# Shaping a nanobody for a HicB family antitoxin

A phenylalanine on a helix, with histidine next in line and glutamates nearby, is the landmark of this site. The target is a type II toxin-antitoxin system HicB family antitoxin from Chloroflexota, possibly a single domain of it, and the binder is a 125-residue nanobody. Every structure and every effect on binding described here is a computed prediction, not a measurement.

Target sequence: MAIYTVVLVPDRDKGGYSVSVPALPGLLTQGDTREEALDAACEAIAFHLECLAEEGTPIPSDDSVVGDPAGVGVLIELIEVPST

Starting nanobody: EVQLVESGGGLVEAGGSLRLSCVASGLTLSKYYIAWFRQVPGQEREFVSHIIGKGPSAYYADSVKGRFTISRDNAKNAMYLQMNELKPDDTAVYYCAAIRYPQGNLDNPEAYDFWGQGTQVTVSS

Backbone model:
Amino acid sequence: MAIYTVVLVPDRDKGGYSVSVPALPGLLTQGDTREEALDAACEAIAFHLECLAEEGTPIPSDDSVVGDPAGVGVLIELIEVPST
Amino acid sequence: EVQLVESGGGLVEAGGSLRLSCVASGLTLSKYYIAWFRQVPGQEREFVSHIIGKGPSAYYADSVKGRFTISRDNAKNAMYLQMNELKPDDTAVYYCAAIRYPQGNLDNPEAYDFWGQGTQVTVSS
């Protein structure tokens, strides 16, 4: 199990959330609800970690320093992800 | 040799639908980050959508969200783009792209190593 910080930014026009992972830059996903966005993030992170492991690349630790939310409705969540 | 081959493009009236396919050989798409991009002559390639893993990890550009659906069929080693409610602004050459281990933002064409030759989509008013 690995723990990662995720940042959920609400899409005010279309609803739902876009999700970014500070420790894994460039990894983006989205969901129509908070729960769906977190589920999508969990799958995306797990897939990414498997790719890193297969390539022999060190798995980044979650050293994110995201204290206060940057905007209205932005969520900062910690999620547990299966690790290999 | 890695090949990505797009198909399913064509001429369609505004409001219509098309389904694009991207079939891969020389790589197993289920282990890759895969995406659709599009390009209008004289412009840079524009991100359309990507999918990560098997399921809900789909991401769409704002201009297509709600109209386009990306999907993957791992048994056929293929990726699809279902395009509904097409608009003249959707006219472009559509490319599929793949990368095993991205080093940058997945909505940036520079993140991807493998590209298809493209399929033309033309939406008439």

Numbering runs sequentially along each chain rather than by an antibody scheme. Mutations are always in the nanobody, and each trial is compared with the working design, the best so far.

Initially, the nanobody's CDR1 and CDR2 loops meet the target's helix around Phe47. CDR2 and the adjoining framework also reach the target's strands, while CDR3 touches the target's Gly26, Glu54 and Glu55.

## Trial 1

Problem: What does Tyr32→Asn + Tyr33→Arg do in CDR1?

Solution: The variant is expected to be a weaker binder and is dropped. Tyr32 only grazes the target's Phe47, but Tyr33 lies against Phe47 and His48 and hydrogen-bonds to the histidine. The variant has no reliable pose. Losing Tyr33 is the likelier cause, though the mutations are not separated.

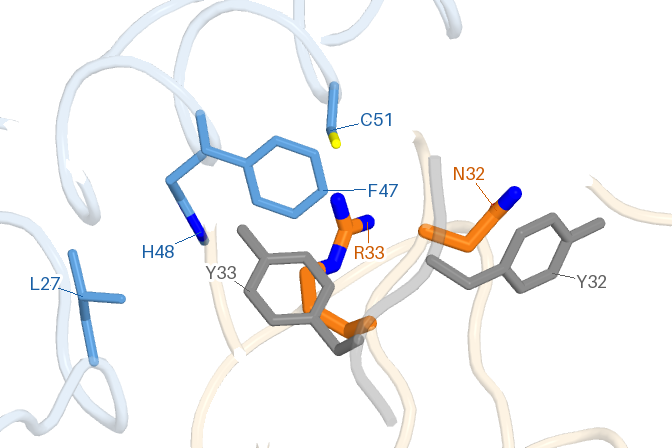
Tyr32→Asn + Tyr33→Arg near the target's Phe47 and His48, with old side chains gray, new ones orange and target residues blue. In every panel, a dashed line is a polar contact in that particular model; the text goes by what most predictions agree on, which may be fewer bonds.

## Trial 2

Problem: How does Ser57→Glu + Tyr59→Asn + Asp107→Ile, spanning CDR2 and CDR3, fare?

Solution: Predicted binding weakens, and the working design stays. Ser57 hydrogen-bonds to the target's Glu43 and the backbone of Ala40 and Ala44, Tyr59 covers Leu28 through Gln30, and Asp107 skims Leu28. The variant cannot be placed with confidence. Glutamate might repel Glu43, but any of the mutations could be responsible.

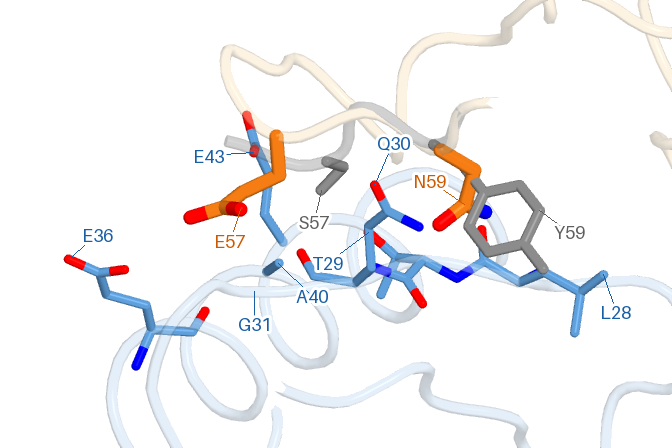
Ser57→Glu + Tyr59→Asn, laid onto the earlier pose, near the target's Thr29, Gln30 and Glu43.

## Trial 3

Problem: What happens with Ser57→Val alone in CDR2?

Solution: Expected binding is about the same, so serine stays. Valine gives up the side-chain hydrogen bonds and nestles against the target's Thr29, Ala40 and Glu43, while the nanobody's His50 gains a hydrogen bond to the target's Leu28 backbone. These gains may offset the loss.

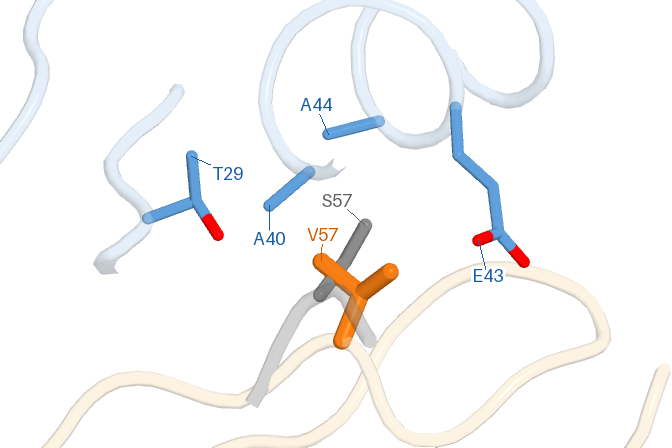
Ser57→Val among the target's Thr29, Ala40, Glu43 and Ala44.

## Trial 4

Problem: How does CDR2 respond to Tyr59→Lys?

Solution: A weaker binder is expected, and tyrosine is retained. Its ring rests across the target's Leu28, Thr29 and Gln30, whereas lysine yields no dependable pose. A flexible, charged chain probably cannot replace that flat surface.

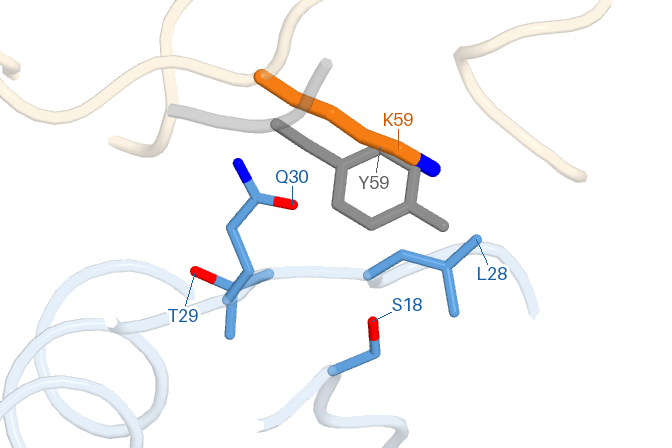
Tyr59→Lys beside the target's Leu28, Thr29 and Gln30.

## Trial 5

Problem: What follows from Tyr33→Leu in CDR1?

Solution: This variant is expected to bind more weakly and is set aside. Its placement on the target is uncertain. Leucine is hydrophobic but lacks the ring and hydroxyl that tyrosine offers the target's Phe47 and His48, suggesting that hydrophobicity alone is insufficient.

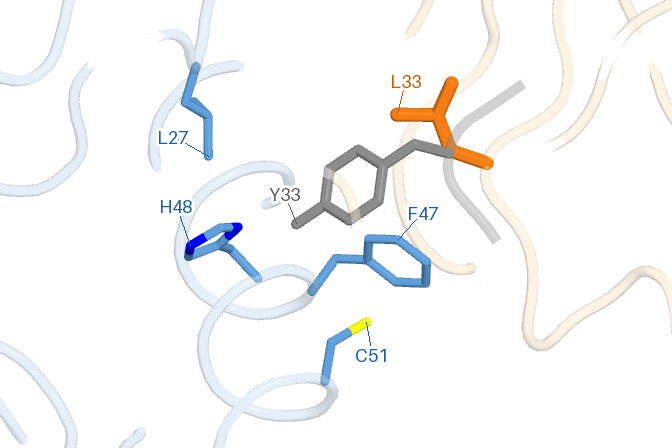
Tyr33→Leu near the target's Phe47, His48 and Cys51.

## Trial 6

Problem: What comes of Ser30→Tyr + Ile52→Val, in CDR1 and CDR2?

Solution: Predicted binding hardly moves, and neither is kept. Like serine, Tyr30 only brushes the target's Phe47. Ile52 touches the target's Ala44 and Phe47, whereas valine meets Thr29, Glu43 and Ala44. The nanobody's His50 again bonds to the target's Leu28 backbone, without an overall gain.

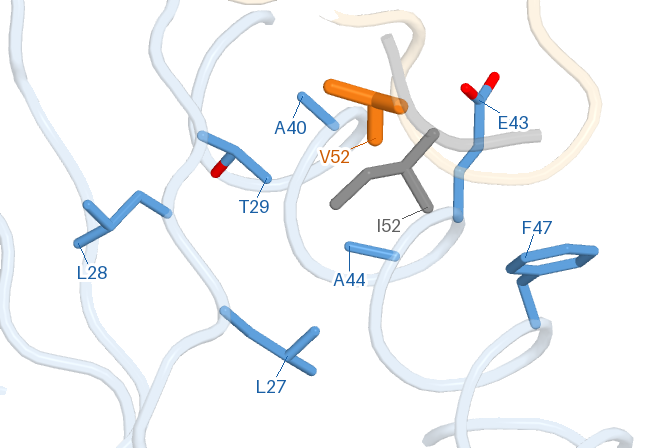
Ile52→Val near the target's Thr29, Glu43, Ala44 and Phe47.

## Trial 7

Problem: What is the effect of Ala111→Thr in CDR3?

Solution: The variant is expected to be a stronger binder and becomes the working design. Neither residue holds a lasting target contact. Elsewhere, the nanobody's own Phe47 and His50 settle against the target's Leu28, with His50 bonding to its backbone. The effect seems indirect, and the contacts do not reveal how it arises.

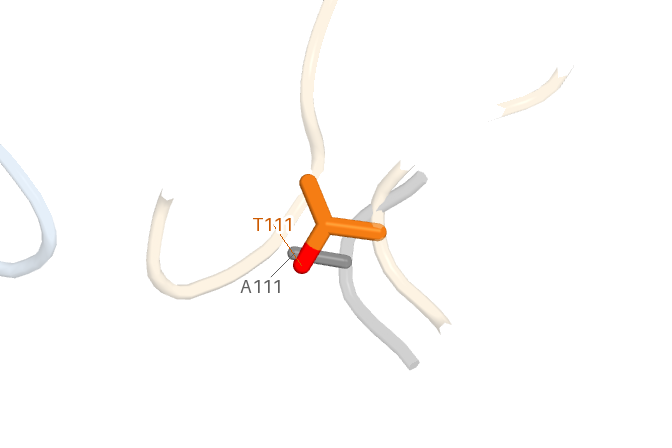
Ala111→Thr, with no target residue close enough to be drawn.

## Trial 8

Problem: How does Ala58→Thr + Pro102→Leu + Leu106→Ile, across CDR2 and CDR3, compare?

Solution: Expected binding strengthens, and all three are carried forward. Ala58 scarcely reaches the target's Gln30, but Thr58 makes backbone hydrogen bonds with Thr29 and Gln30. Leu102 meets the target's Leu27 and His48, where proline had no stable contact. Ile106 keeps the backbone bond to Gly26 and the contact with Leu28, but leaves Leu27.

The nanobody's Ser57 gains a hydrogen bond to the target's Thr29, while its Phe47 and His50 stop resting against Leu28. Added hydrophobic cover and backbone pairing are plausible reasons, but no single mutation can be credited.

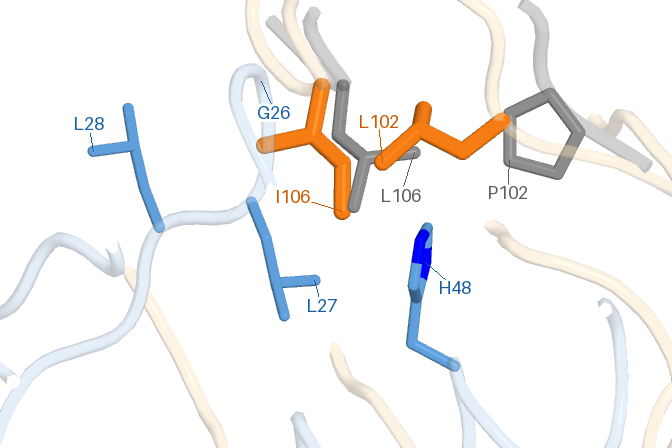
Pro102→Leu + Leu106→Ile beside the target's Gly26, Leu27, Leu28 and His48.

## Trial 9

Problem: What results from Gly55→Lys in CDR2 together with Gln103→Arg in CDR3?

Solution: A stronger binder is expected, and the pair joins the working design. Lys55 keeps glycine's backbone hydrogen bond to the target's Glu43 and also leans against that residue. Arg103 forms a salt bridge with the target's Glu55, which glutamine hardly reached. Positive charge probably suits this acidic helix, although the individual contributions are unknown.

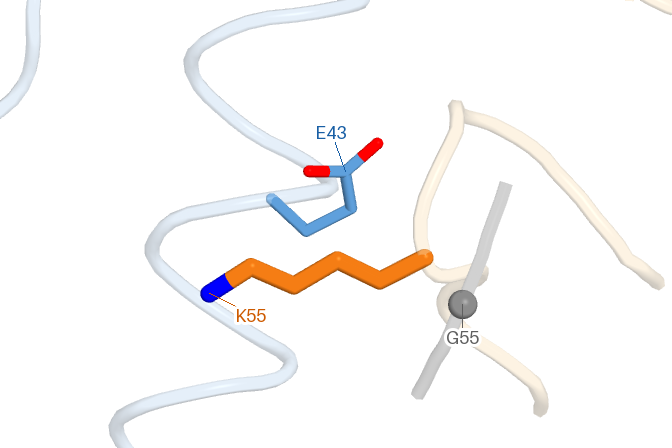
Gly55→Lys beside the target's Glu43.

## Trial 10

Problem: Where does Ser30→Arg + Gly53→Asp + Lys54→Pro, in CDR1 and CDR2, lead?

Solution: The combination is expected to be a weaker binder and is discarded. Arg30 and Asp53 graze the target's Phe47, much as their predecessors do. The nanobody's positions 54 and 55 both lose backbone hydrogen bonds to the target's Glu43. Proline has no amide hydrogen to donate, which could contribute, as could an aspartate near the acidic helix.

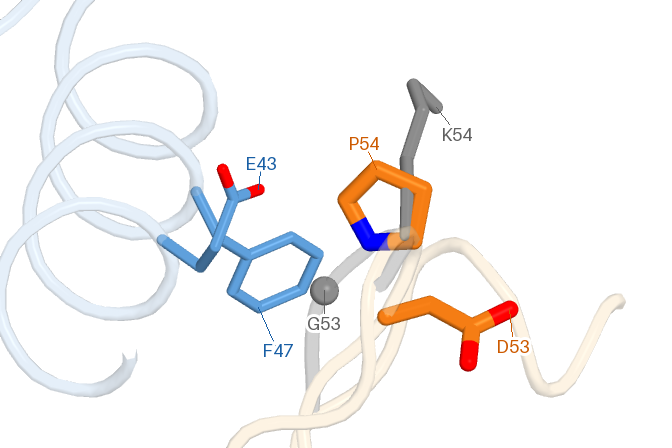
Gly53→Asp + Lys54→Pro near the target's Glu43 and Phe47.

## Trial 11

Problem: What does Lys54→Arg do in CDR2?

Solution: Predicted binding is essentially unchanged, so lysine remains. Arginine preserves the backbone bond to the target's Glu43 and adds a salt bridge with its Glu50. That bridge may gain too little over leaving both charges in water.

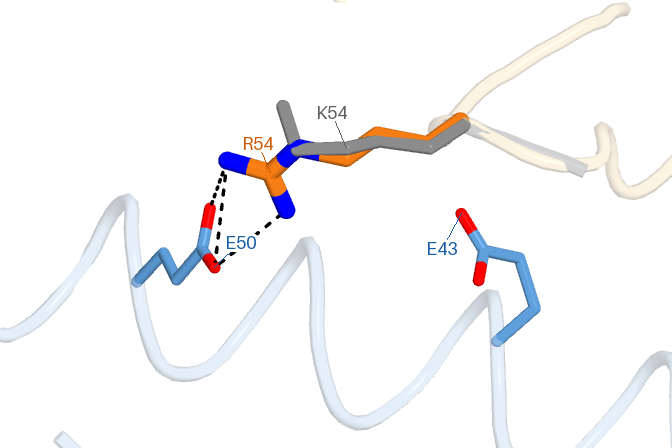
Lys54→Arg with the target's Glu43 and Glu50.

## Trial 12

Problem: How does Gly53→Leu play out in CDR2?

Solution: Expected binding weakens, and glycine stays. Leucine presses against the target's Glu43 and Phe47, which glycine only skims. However, the nanobody's Lys55 loses its hold on Glu43, and Ser57 leaves the target's Ala44. The bulk probably displaces the loop.

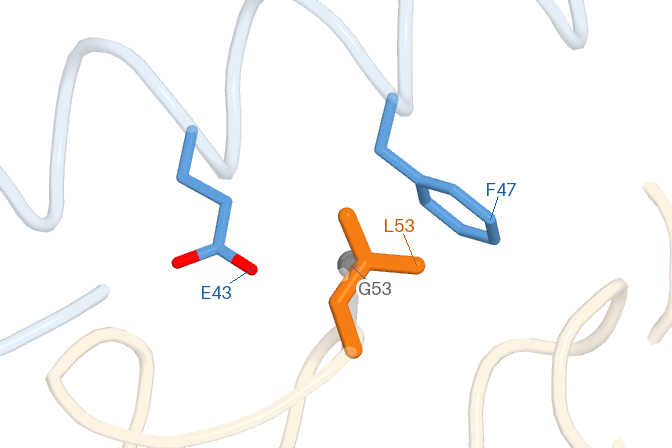
Gly53→Leu beside the target's Glu43 and Phe47.

## Trial 13

Problem: What happens when CDR3 takes Tyr101→Gly + Ile106→Leu?

Solution: The result is expected to be a weaker binder and is not kept. Tyr101 lies against the target's Cys51 and Glu55, while glycine only brushes Glu55. Leu106 retains the Gly26 bond but shifts from the target's Leu28 to Leu27. The nanobody's Arg103 loses its salt bridge, although Lys54 gains one with the target's Glu50. Removing the ring may loosen CDR3, but that mutation is not isolated.

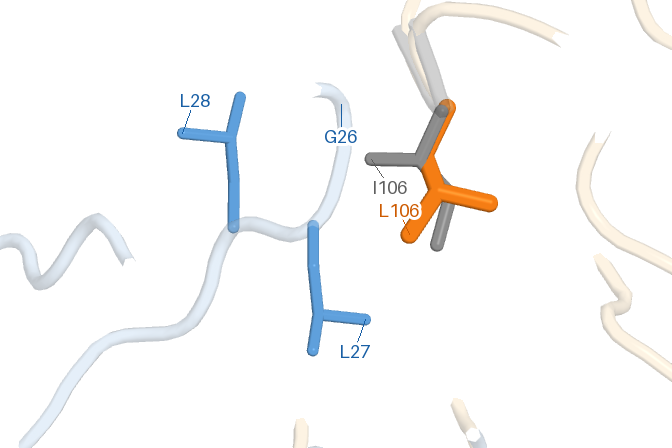
Ile106→Leu near the target's Gly26, Leu27 and Leu28.

## Trial 14

Problem: What is the outcome of Ser57→Asn in CDR2?

Solution: Weaker binding is predicted, so serine is retained. Serine now hydrogen-bonds to the target's Thr29 and Ala40 backbone and fits against Ala40, Glu43 and Ala44. Asparagine touches Ala40 and bonds to Glu43, but the nanobody's Thr58 loses its backbone bonds to the target's strand. Since valine was tolerated earlier, compactness may matter more than polarity.

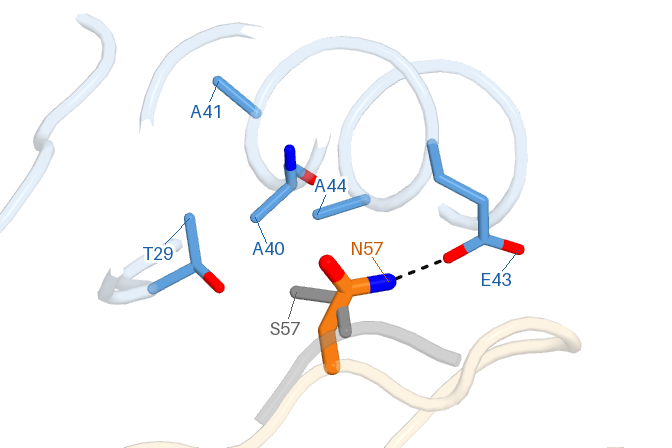
Ser57→Asn among the target's Thr29, Ala40, Glu43 and Ala44.

## Trial 15

Problem: What does Ile52→Ala mean for CDR2?

Solution: The variant is expected to bind about equally, and isoleucine stays. Alanine keeps contact with the target's Phe47 but not Ala44, and the nanobody's Ser57 loses its hydrogen bonds to the target's Thr29 and Ala40. The contacts do not explain why this costs so little.

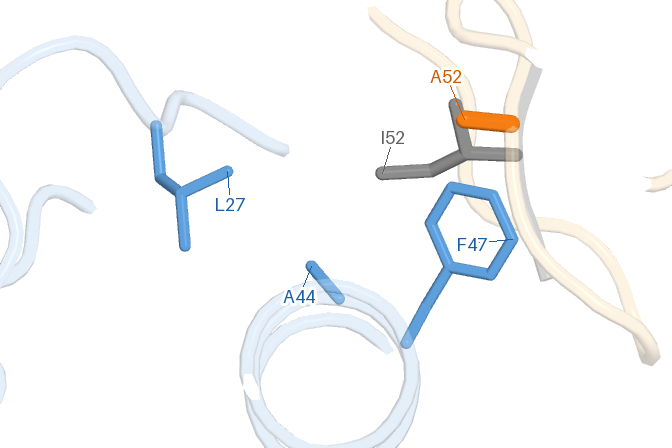
Ile52→Ala near the target's Leu27, Ala44 and Phe47.

## Trial 16

Problem: How does Tyr59→Trp fare in CDR2?

Solution: Tryptophan is expected to make a weaker binder, so tyrosine remains. The larger ring still covers the target's Leu28 through Gln30 and also reaches Ser18. Those contacts do not account for the decline, though tyrosine's shape may simply fit better.

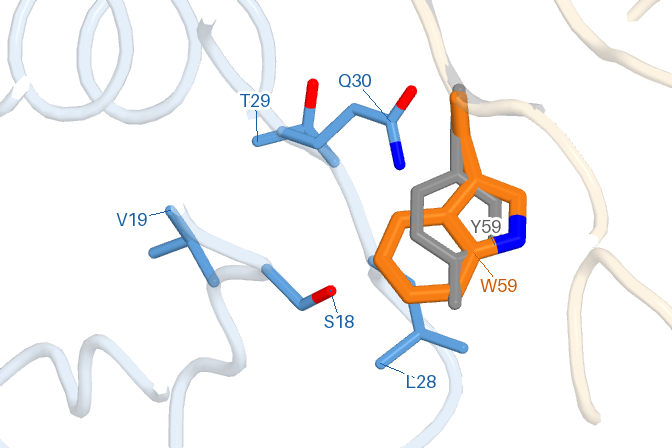
Tyr59→Trp with the target's Ser18, Leu28, Thr29 and Gln30.

## Trial 17

Problem: What does Asp107→Pro bring to CDR3?

Solution: Expected binding stays level, and the mutation is not adopted. Proline sits against the target's Leu28, which aspartate only grazes, while the nanobody's Ile106 moves from Leu28 to Leu27. One hydrophobic contact seems to replace another.

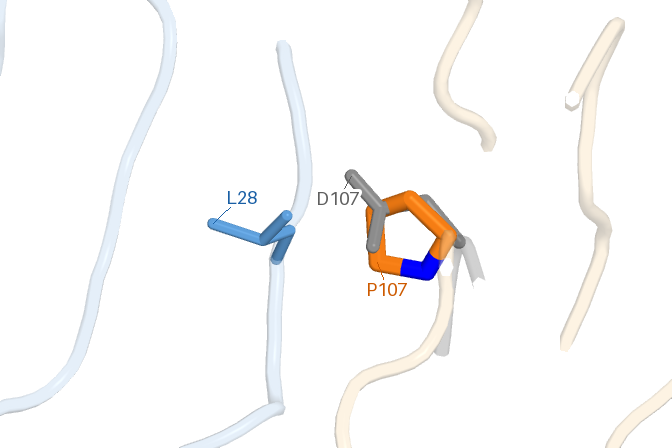
Asp107→Pro beside the target's Leu28.

## Trial 18

Problem: What does Asp107→Asn bring to the same position?

Solution: This variant is expected to be a stronger binder and becomes the working design. Asparagine still only skims the target's Leu28. Elsewhere, the nanobody's Tyr59 gains a hydrogen bond to the target's Ser18 and Ile106 reaches Leu27, while Thr58 loses its backbone bonds and Ser57 its bond to Ala40. Losing a negative charge may help against this acidic target, but proline does that too, so the cause remains unclear.

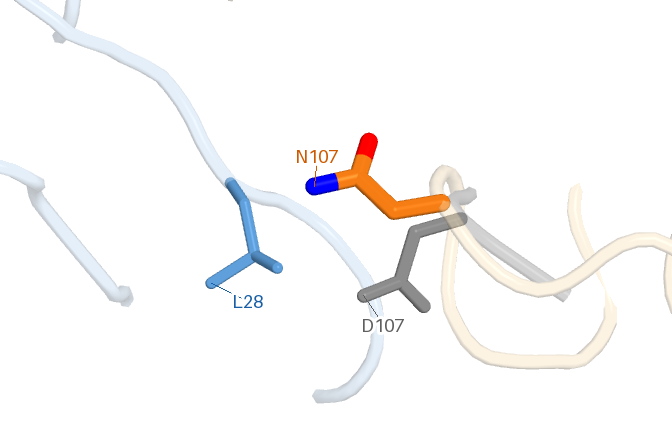
Asp107→Asn beside the target's Leu28.

## The final design

The best design carries Gly55→Lys + Ala58→Thr + Pro102→Leu + Gln103→Arg + Leu106→Ile + Asp107→Asn + Ala111→Thr. It is expected to be a far stronger binder than the start, and its interface is predicted with confidence.

Final sequence: EVQLVESGGGLVEAGGSLRLSCVASGLTLSKYYIAWFRQVPGQEREFVSHIIGKKPSTYYADSVKGRFTISRDNAKNAMYLQMNELKPDDTAVYYCAAIRYLRGNINNPETYDFWGQGTQVTVSS

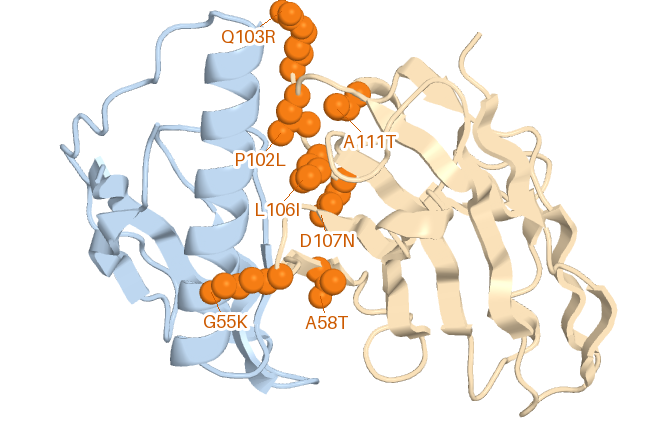
The final complex, with the target pale blue, the nanobody pale orange and side chains that differ from the start as orange spheres.

## What this target wants

The predictions favor tyrosine at nanobody position 33, against the target's Phe47, His48 and Cys51, and at 59, across Ser18 and Leu28 through Gln30. Tyr101 also appears worth keeping. The best design covers the target's Leu27 and Leu28 with the nanobody's hydrophobic Leu102 and Ile106, and Ile106 pairs its backbone with the target's Gly26.

The favored design also answers acidic residues with basic ones: the nanobody's Arg100, Arg103 and Lys65 pair with the target's Glu54, Glu55 and Asp11, respectively. In CDR2, the predictions prefer glycine at 53, a compact residue at 57, and backbones at 54 and 55 free to bond with the target's Glu43. Position 52 tolerates smaller side chains, while Asn107 and Thr111 seem to help indirectly.

The predictions argue against replacing Tyr33 or Tyr59, crowding positions 53 and 57, or assuming that an extra contact means stronger binding.